# Minibinder design against Streptomyces carbonic anhydrase

Target, a Streptomyces carbonic anhydrase: MERAESPLRQLIDRARVYPALAAAHKVALDDLVAGPMPGAMVISCSDARVVPAFVMAGCPGDLFELRTYGGRVPPYQAGATTGEARTIEYAVNELKVSDIIVYGHSHCEAVVPVHDRRTTEVTDASDATTATGELTAAGHWHVLRQLDALGGYPCVVPLLAAGSLRLHAWFHEMETGTTLAHRPRANAFLPL

Starting binder: MRKVIFVVPPEDHSRVIDDIKRYSPDSISKLRAFADGDDYVIRYPKNDAVLRIIEKYGLEILN

Modelled complex:
Amino acid sequence: MERAESPLRQLIDRARVYPALAAAHKVALDDLVAGPMPGAMVISCSDARVVPAFVMAGCPGDLFELRTYGGRVPPYQAGATTGEARTIEYAVNELKVSDIIVYGHSHCEAVVPVHDRRTTEVTDASDATTATGELTAAGHWHVLRQLDALGGYPCVVPLLAAGSLRLHAWFHEMETGTTLAHRPRANAFLPL
Amino acid sequence: MRKVIFVVPPEDHSRVIDDIKRYSPDSISKLRAFADGDDYVIRYPKNDAVLRIIEKYGLEILN
């Protein structure tokens, strides 16, 4: 009845060795206790396959992250604060980040749930190519919709106007590990 | 509401924003701005004031 290792045991074992890993990678734990001020916030999906810090951060403290189902940004509602909205407002008002990145990804469950994908039968290579293109387009549109929702926050608009805050739509392609950015002038997601 | 999307080079950004605040103050809360390299891409409600500002600075309209 024995399993060599459970998922929880693996997490425990990795956590136990972290102090040695932090020392080996020269992570200055005292500097972290002092409260680093990351310059950027990333809003991304909770999907285990997408970890923004592994993609773009060198050290703990480099990013301020909000991870939600589908990377969704709730529309601003005066007088009704969600945990997501408070997290966004903290990044803007207290941390004073200069950049917010909405980081979408291919194969996002919130955009095209698995059961909906199964109802789209693919019978040849032409159909598979078309279906992939439609899924990618839906993912891109989803990211842009979240970016638009950010623009509705009262703490955000004055900073966009001042040029002290920038909003970015990025997209992670799981197939290649690449990150694309939306270029508004091209109206396309292009390599960074 | 109809919107205009236009490009503002960094050297014009503060003057364009100041003119928008001066001549279109009621819509400033609807302003959206995005980075595109060094340029700013602004999305704003379409009105005569912002169209005059775009013309004044010779700004590129994307839509």
């Amino acid at each position: 009845m024995e399993r060599a290792e459970s998922p929880l045991r693996q997490l425990i074992d990795r956590a136990r060795v972290y102090p040695a890993l932090a020392a080996a990678h020269k992570v200055a734990l005292d500097d972290l206790v002092a409260g680093p001020m990351p310059g950027a916030m990333v809003i991304s999906c909770s999907d285990a396959r997408v970890v923004p810090a592994f993609v773009m951060a060198g050290c703990p403290g480099d990013l301020f992250e909000l991870r939600t189902y589908g990377g969704r940004v709730p529309p601003y509602q005066a007088g009704a604060t969600t945990g997501e909205a408070r997290t966004i407002e903290y990044a803007v008002n207290e941390l004073k980040v200069s950049d917010i990145i909405v980081y979408g990804h291919s194969h996002c469950e919130a955009v095209v749930p698995v059961h909906d994908r199964r109802t789209t039968e693919v019978t040849d290579a032409s159909d598979a190519t078309t279906a992939t293109g439609e899924l990618t387009a839906a993912g891109h549109w989803h990211v842009l919709r979240q970016l638009d929702a950010l623009g509705g926050y009262p703490c955000v608009v004055p900073l966009l106007a001042a040029g002290s805050l920038r909003l970015h739509a990025w997209f992670h392609e799981m197939e290649t590990g690449t990150t694309l950015a939306h270029r508004p002038r091209a109206n396309a997601f292009l390599p960074l | 509401m109809r919107k205009v999307i236009f490009v503002v080079p960094p050297e014009d950004h503060s003057r364009v924003i100041d003119d928008i605040k001066r001549y279109s103050p009621d819509s400033i809360s609807k302003l959206r701005a995005f980075a595109d390299g060094d340029d700013y891409v602004i999305r704003y409600p379409k009105n005569d004031a912002v169209l005059r500002i775009i013309e004044k600075y010779g700004l590129e309209i994307l839509n």

All structures and binding effects described here are inferred by computation, not observed in experiments.

## Step 1: L31F and Y40Q

The binder's loop residue L31 rests on target L160 and A161, and Y40, in strand 3, lies against target G163. Swap in L31F and Y40Q and the design ends up a much stronger predicted binder, becoming the parent sequence for further mutation.

F31 keeps both partners, while Q40 only grazes the target. Binder F34 now reaches target L167, and binder A35 meets H168 and forms a backbone hydrogen bond with L167. The larger ring may seat strand 2 better, though neither mutation is tested alone.

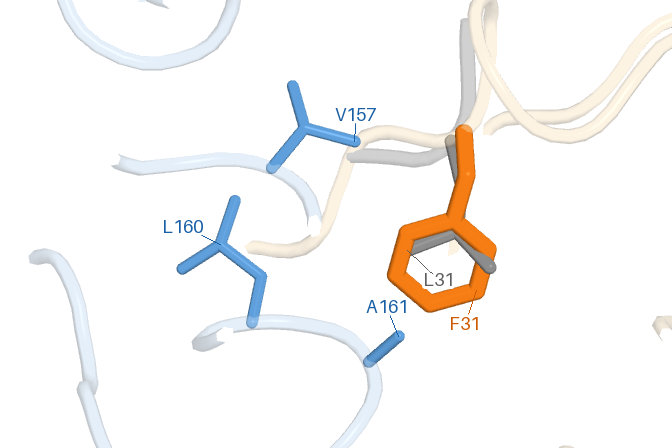
L31F beside target V157, L160 and A161, with the old side chain gray, the new one orange and the target's residues blue. Each close-up shows one of several predicted models, with close polar atoms joined by dashes; the discussion ignores those that don't recur across predictions.

## Step 2: I5T and H13F

I5, in strand 1, has no stable target contact, and H13, in helix 1, only brushes target L160 through G163. The I5T/H13F mutant should bind more avidly than the parent sequence, and replaces it.

T5 makes no lasting contact either, but F13 settles against target G163. Glycine leaves its backbone accessible to a flat ring, which makes H13F the likelier contributor.

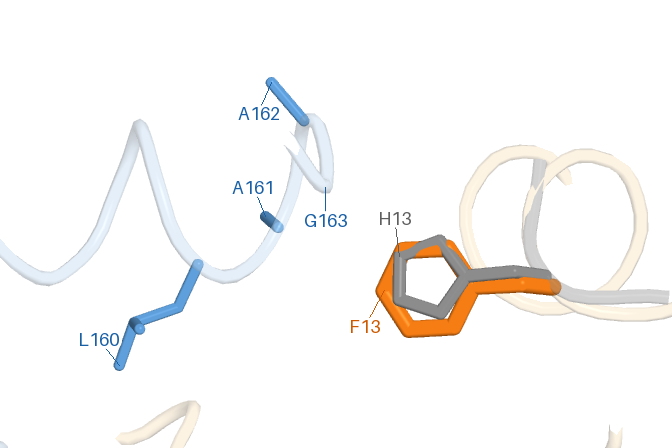
H13F beside target L160, A161, A162 and G163.

## Step 3: F31H and A33E

F31 covers target L160 and A161, and A33, in strand 2, skims target L160 and L167. With this pair, predicted binding is greatly diminished, and the parent sequence stays.

H31 keeps the same partners and E33 presses on L160, but binder I17 loses target A161 and binder F34 loses L167. Both mutations bring polar groups to a hydrophobic patch, probably at a cost in desolvation.

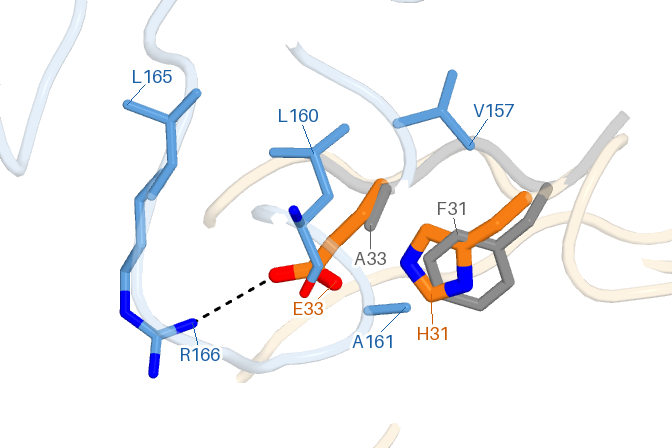
F31H and A33E beside target V157, L160, A161, L165 and R166.

## Step 4: V7S and L62D

V7, in strand 1, and L62, in the terminal loop, both lean on target R185. In the presence of V7S and L62D, modelled binding appears diminished, so neither is kept.

S7 and D62 hardly reach R185, and the aspartate gains no salt bridge. The arginine's long side chain seems to benefit from nonpolar support here.

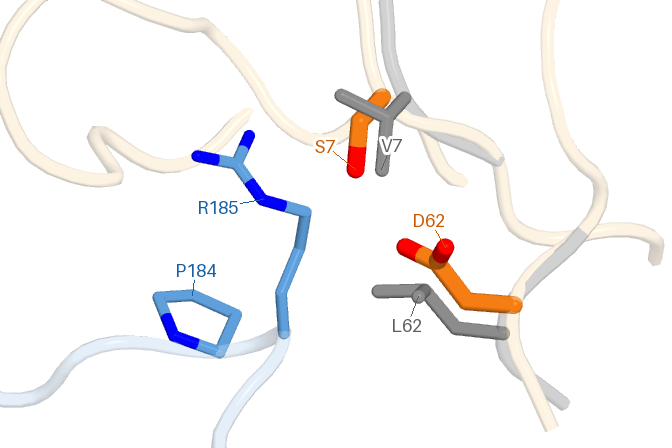
L62D and V7S beside target P184 and R185.

## Step 5: F31Y and E60Q

F31 sits on target L160 and A161, while loop residue E60 forms a salt bridge with target R185. This variant is predicted to bind far less tightly than the parent sequence and is dropped.

Y31 retains its partners, but Q60 disengages, and binder F34 and A35 lose their packing with target L167 and H168. A hydroxyl poorly suited to the nonpolar patch, or the missing charge, could be responsible.

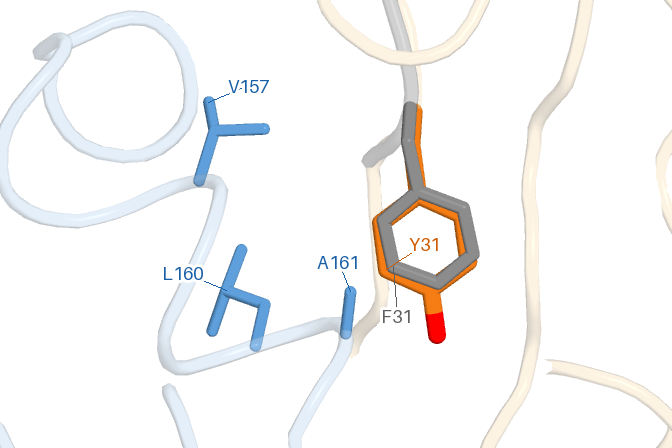
F31Y beside target V157, L160 and A161.

## Step 6: S14D and F31L

S14, in helix 1, makes no consistent target contact, whereas F31 lies on target L160 and A161. Swap these in and the design ends up a weaker predicted binder, leaving the parent sequence unchanged.

D14 finds no partner, L31 only grazes the patch, and binder F34 again loses target L167. Leucine is hydrophobic but probably too small to replace the ring.

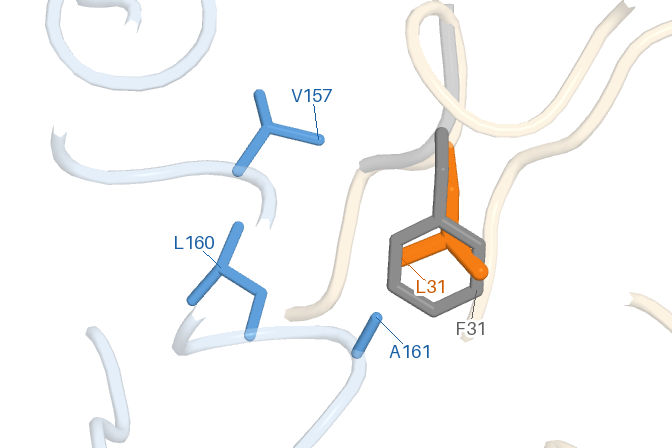
F31L beside target V157, L160 and A161.

## Step 7: V7I and A35L

V7 touches target R185. A35, in strand 2, hydrogen-bonds backbone to backbone with target L167 and contacts H168. The V7I/A35L mutant should bind less avidly than the parent sequence and is not kept.

I7 still meets R185, but L35 trades both contacts for target R166. Binder F13 and F34 also lose target G163 and L167. Extra bulk at position 35 likely holds the two backbones apart.

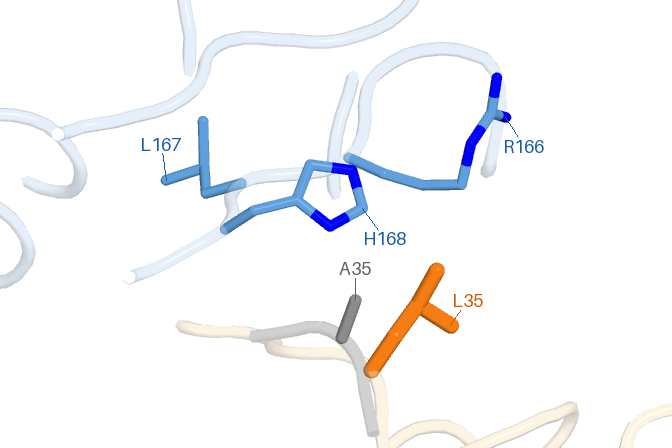
A35L beside target R166, L167 and H168.

## Step 8: R43H and L62D

R43, in strand 3, forms a salt bridge with target D148, and L62 supports target R185. Predicted binding is sharply diminished in this mutant, and the parent sequence stands.

The complex cannot be placed reliably, so its contacts offer no explanation. Since L62D accompanied a smaller loss in step 4, the shorter, mostly neutral histidine may add to the damage.

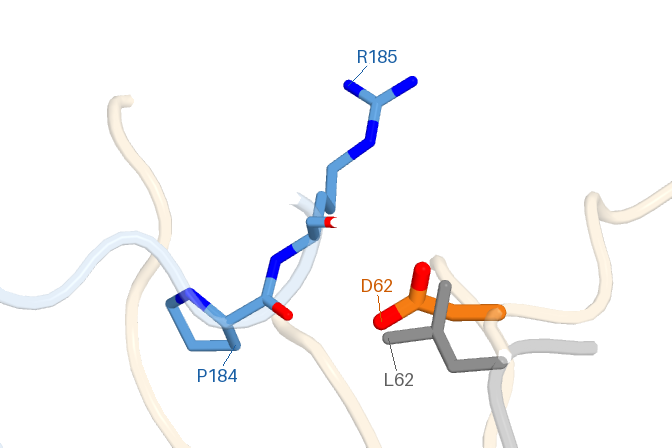
L62D beside target P184 and R185.

## Step 9: A33V and R43K

A33 lightly touches target L160 and L167, and R43 pairs with target D148. With A33V and R43K present, modelled binding appears much diminished, and both are discarded.

V33 packs against L160, but K43 holds no steady contact, and binder A35 loses target L167 and H168. Lysine may lack the reach and geometry of arginine's guanidinium group, while valine may crowd strand 2.

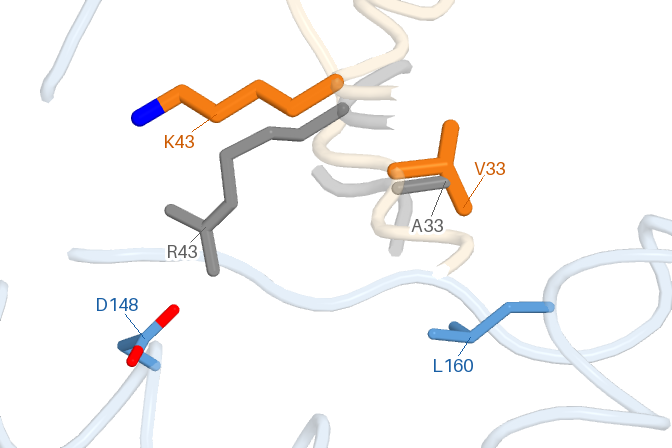
A33V and R43K beside target D148 and L160.

## Step 10: D39H and E60F

D39, in strand 3, and E60 both form salt bridges with target R185. This variant is expected to bind far less tightly than the parent sequence, which is retained.

H39 merely rests on R185, F60 finds no stable partner, and binder F34 loses target L167. Binder D36 picks up a salt bridge and a hydrogen bond to R185, apparently too little to replace two acids.

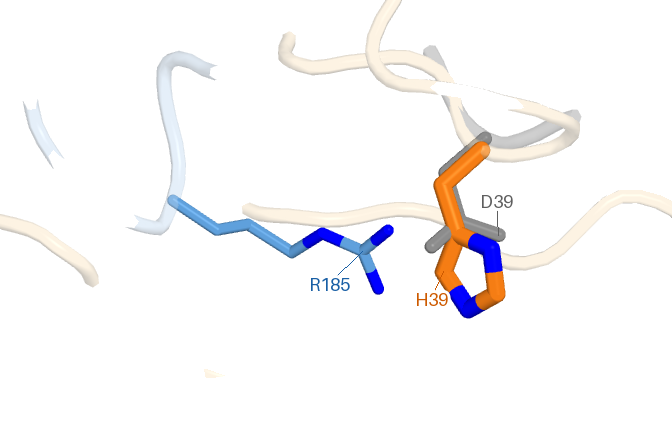
D39H beside target R185.

## Step 11: F31L and A33V

F31 covers target L160 and A161, with A33 just reaching target L160 and L167. Swap in both mutations and the design ends up a much weaker predicted binder, so neither carries forward.

L31 holds only A161, V33 takes up L160, and binder F34 loses target L167. The drop exceeds that with F31L in step 6, suggesting that bulk at position 33 adds a cost.

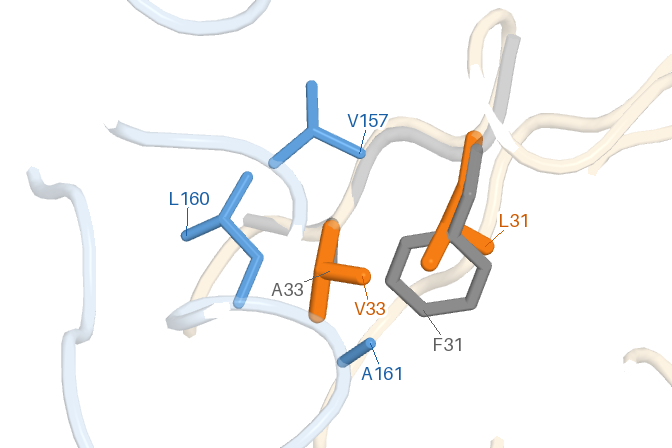
F31L and A33V beside target V157, L160 and A161.

## Step 12: F13Y and A35D

F13 lies against target G163, and A35 engages the backbone of target L167 and touches H168. The F13Y/A35D mutant should bind less avidly than the parent sequence and is set aside.

Y13 hydrogen-bonds to the backbone of target L160. D35 keeps H168 but loses the bond to L167, and binder F34 loses L167 too. A carboxylate so near the backbone pairing plausibly disrupts it.

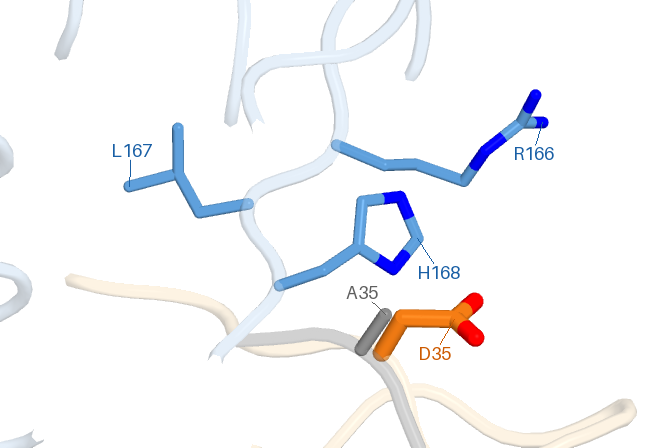
A35D beside target R166, L167 and H168.

## Step 13: F13Y and E60Q

F13 rests on target G163, and E60 pairs with target R185. Predicted binding is enhanced in this mutant, which becomes the parent sequence.

Y13 keeps G163 and hydrogen-bonds to the backbone of target L160, so its hydroxyl seems to add a polar anchor without sacrificing ring packing. Q60 only brushes R185, making that salt bridge look dispensable. This points toward F31Y and A35D as the liabilities in steps 5 and 12.

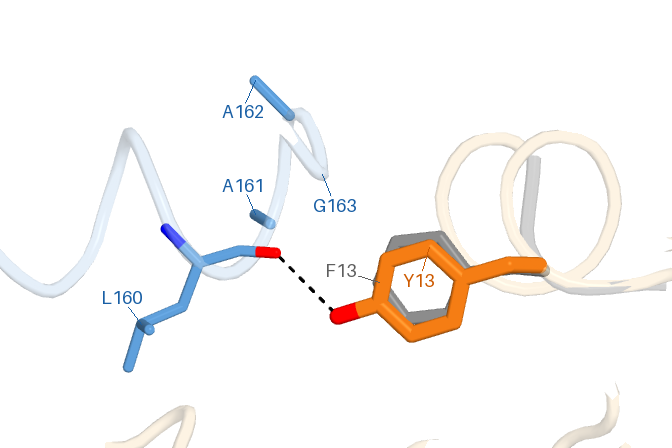
F13Y beside target L160, A161, A162 and G163.

## Step 14: R32I and F34L

In strand 2, R32 lies across target G151 and G152 and hydrogen-bonds to the G151 backbone. F34 contacts target L147, D148 and L167. With R32I and F34L present, modelled binding appears greatly diminished, and the parent sequence stays.

I32 shifts to L167, giving up both glycines and the hydrogen bond. L34 keeps L147 and L167 but exchanges D148 for target P184. The shorter side chains probably cover the target helix less well.

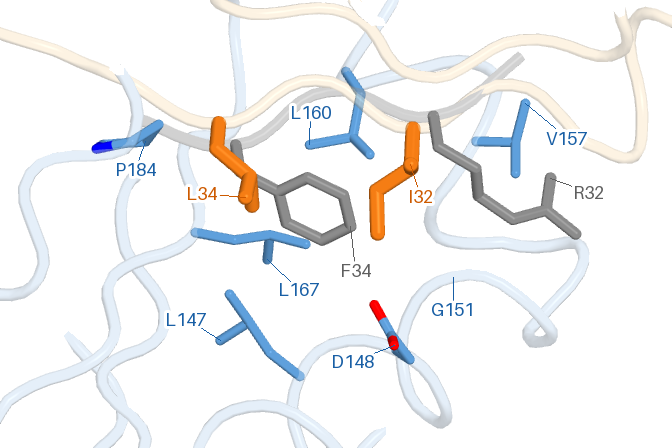
F34L and R32I beside target L147, D148, G151, V157, L160, L167 and P184.

## Step 15: A33L and R43A

A33 skims target L160 and L167, and R43 bridges to target D148. This variant is predicted to bind far less tightly than the parent sequence and is rejected.

No dependable binding arrangement emerges. Crowding at position 33 and a missing charge at 43 would both fit earlier steps, but cannot be separated.

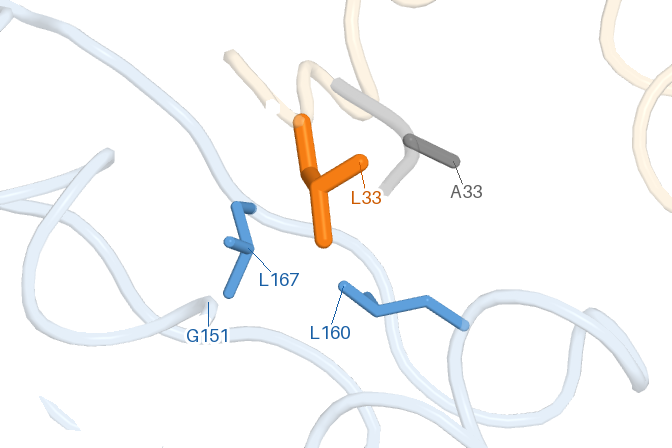
A33L beside target G151, L160 and L167.

## Step 16: Y13V and Q60Y

Y13 contacts target G163 and hydrogen-bonds to L160, while Q60 grazes target R185. Swap in Y13V and Q60Y and the design ends up a weaker predicted binder, so neither is adopted.

V13 disengages, presumably too short to reach. Y60 settles on R185 and binder K21 engages target A161, but these gains apparently fall short, and binder D36 loses its packing against R185.

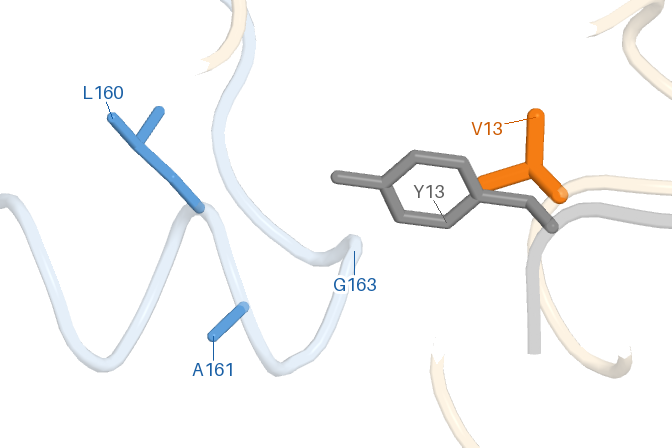
Y13V beside target L160, A161 and G163.

## Step 17: V7A and F31H

V7 touches target R185, and F31 covers target L160 and A161. The V7A/F31H mutant should bind much less avidly than the parent sequence and is not carried forward.

Both positions keep their partners, and binder Y13 gains target A161. However, binder I17, R32 and F34 lose target A161, G152 and L167, respectively. The echo of step 3 suggests that the smaller, polar histidine unsettles neighboring contacts.

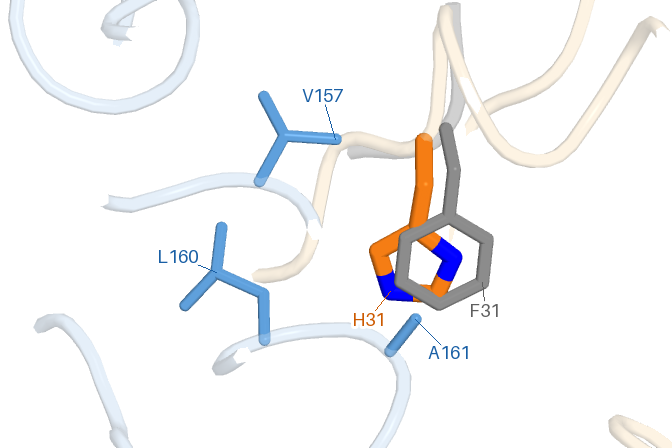
F31H beside target V157, L160 and A161.

## Step 18: A35E and D39E

A35 pairs with the backbone of target L167 and touches H168. D39 forms a backbone hydrogen bond with target R166 and a salt bridge with R185. Predicted binding is steeply diminished in this mutant, and the parent sequence remains.

E35 moves to R166, losing L167 and H168, while E39 keeps only the salt bridge. Contacts also shift around binder Y13, R32 and F34, so the longer side chains probably displace the binder.

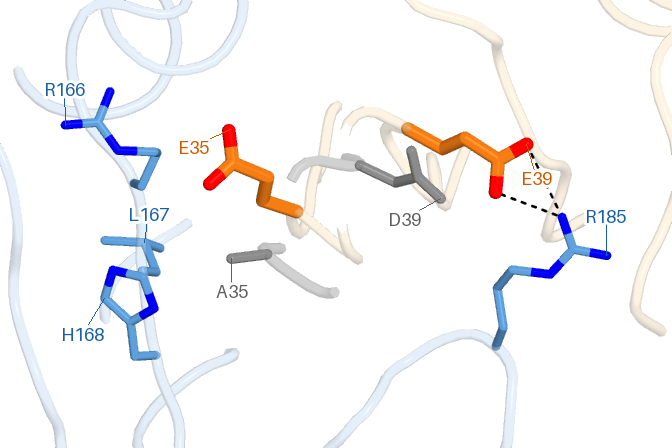
A35E and D39E beside target R166, L167, H168 and R185.

## The resulting design

The best design comes from step 13 and carries I5T, H13Y, L31F, Y40Q and E60Q. It is predicted to bind far more strongly than the starting binder, with a confidently modelled interface.

Final binder: MRKVTFVVPPEDYSRVIDDIKRYSPDSISKFRAFADGDDQVIRYPKNDAVLRIIEKYGLQILN

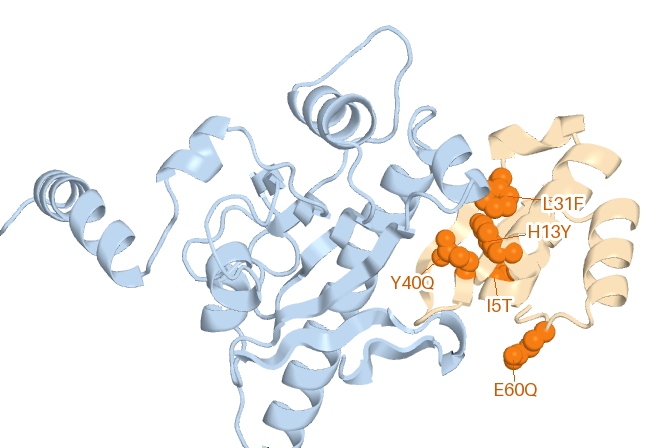
The whole final complex, with the target pale blue, the binder pale orange and the side chains that differ from the start as orange spheres.

## What this target wants

Because mutations came in pairs, individual preferences are inferences. The predictions favor phenylalanine at binder position 31, joining I17 on the hydrophobic patch at target L160 and A161. At 13 they favor an aromatic ring, preferably tyrosine, which can reach the target backbone.

In strand 2, they favor R32 over the target's glycines, F34 against target L147 and L167, and alanine at 33 and 35, where small size appears to permit backbone pairing with L167. They also favor binder R43 opposite target D148, D36 and D39 opposite target R183 and R185, and nonpolar V7 and L62 against R185. Position 60 appears not to need a charge.

The predictions argue against leucine, histidine or tyrosine at 31, larger or acidic residues at 33 and 35, aspartate at 62, and replacing R43, even with lysine.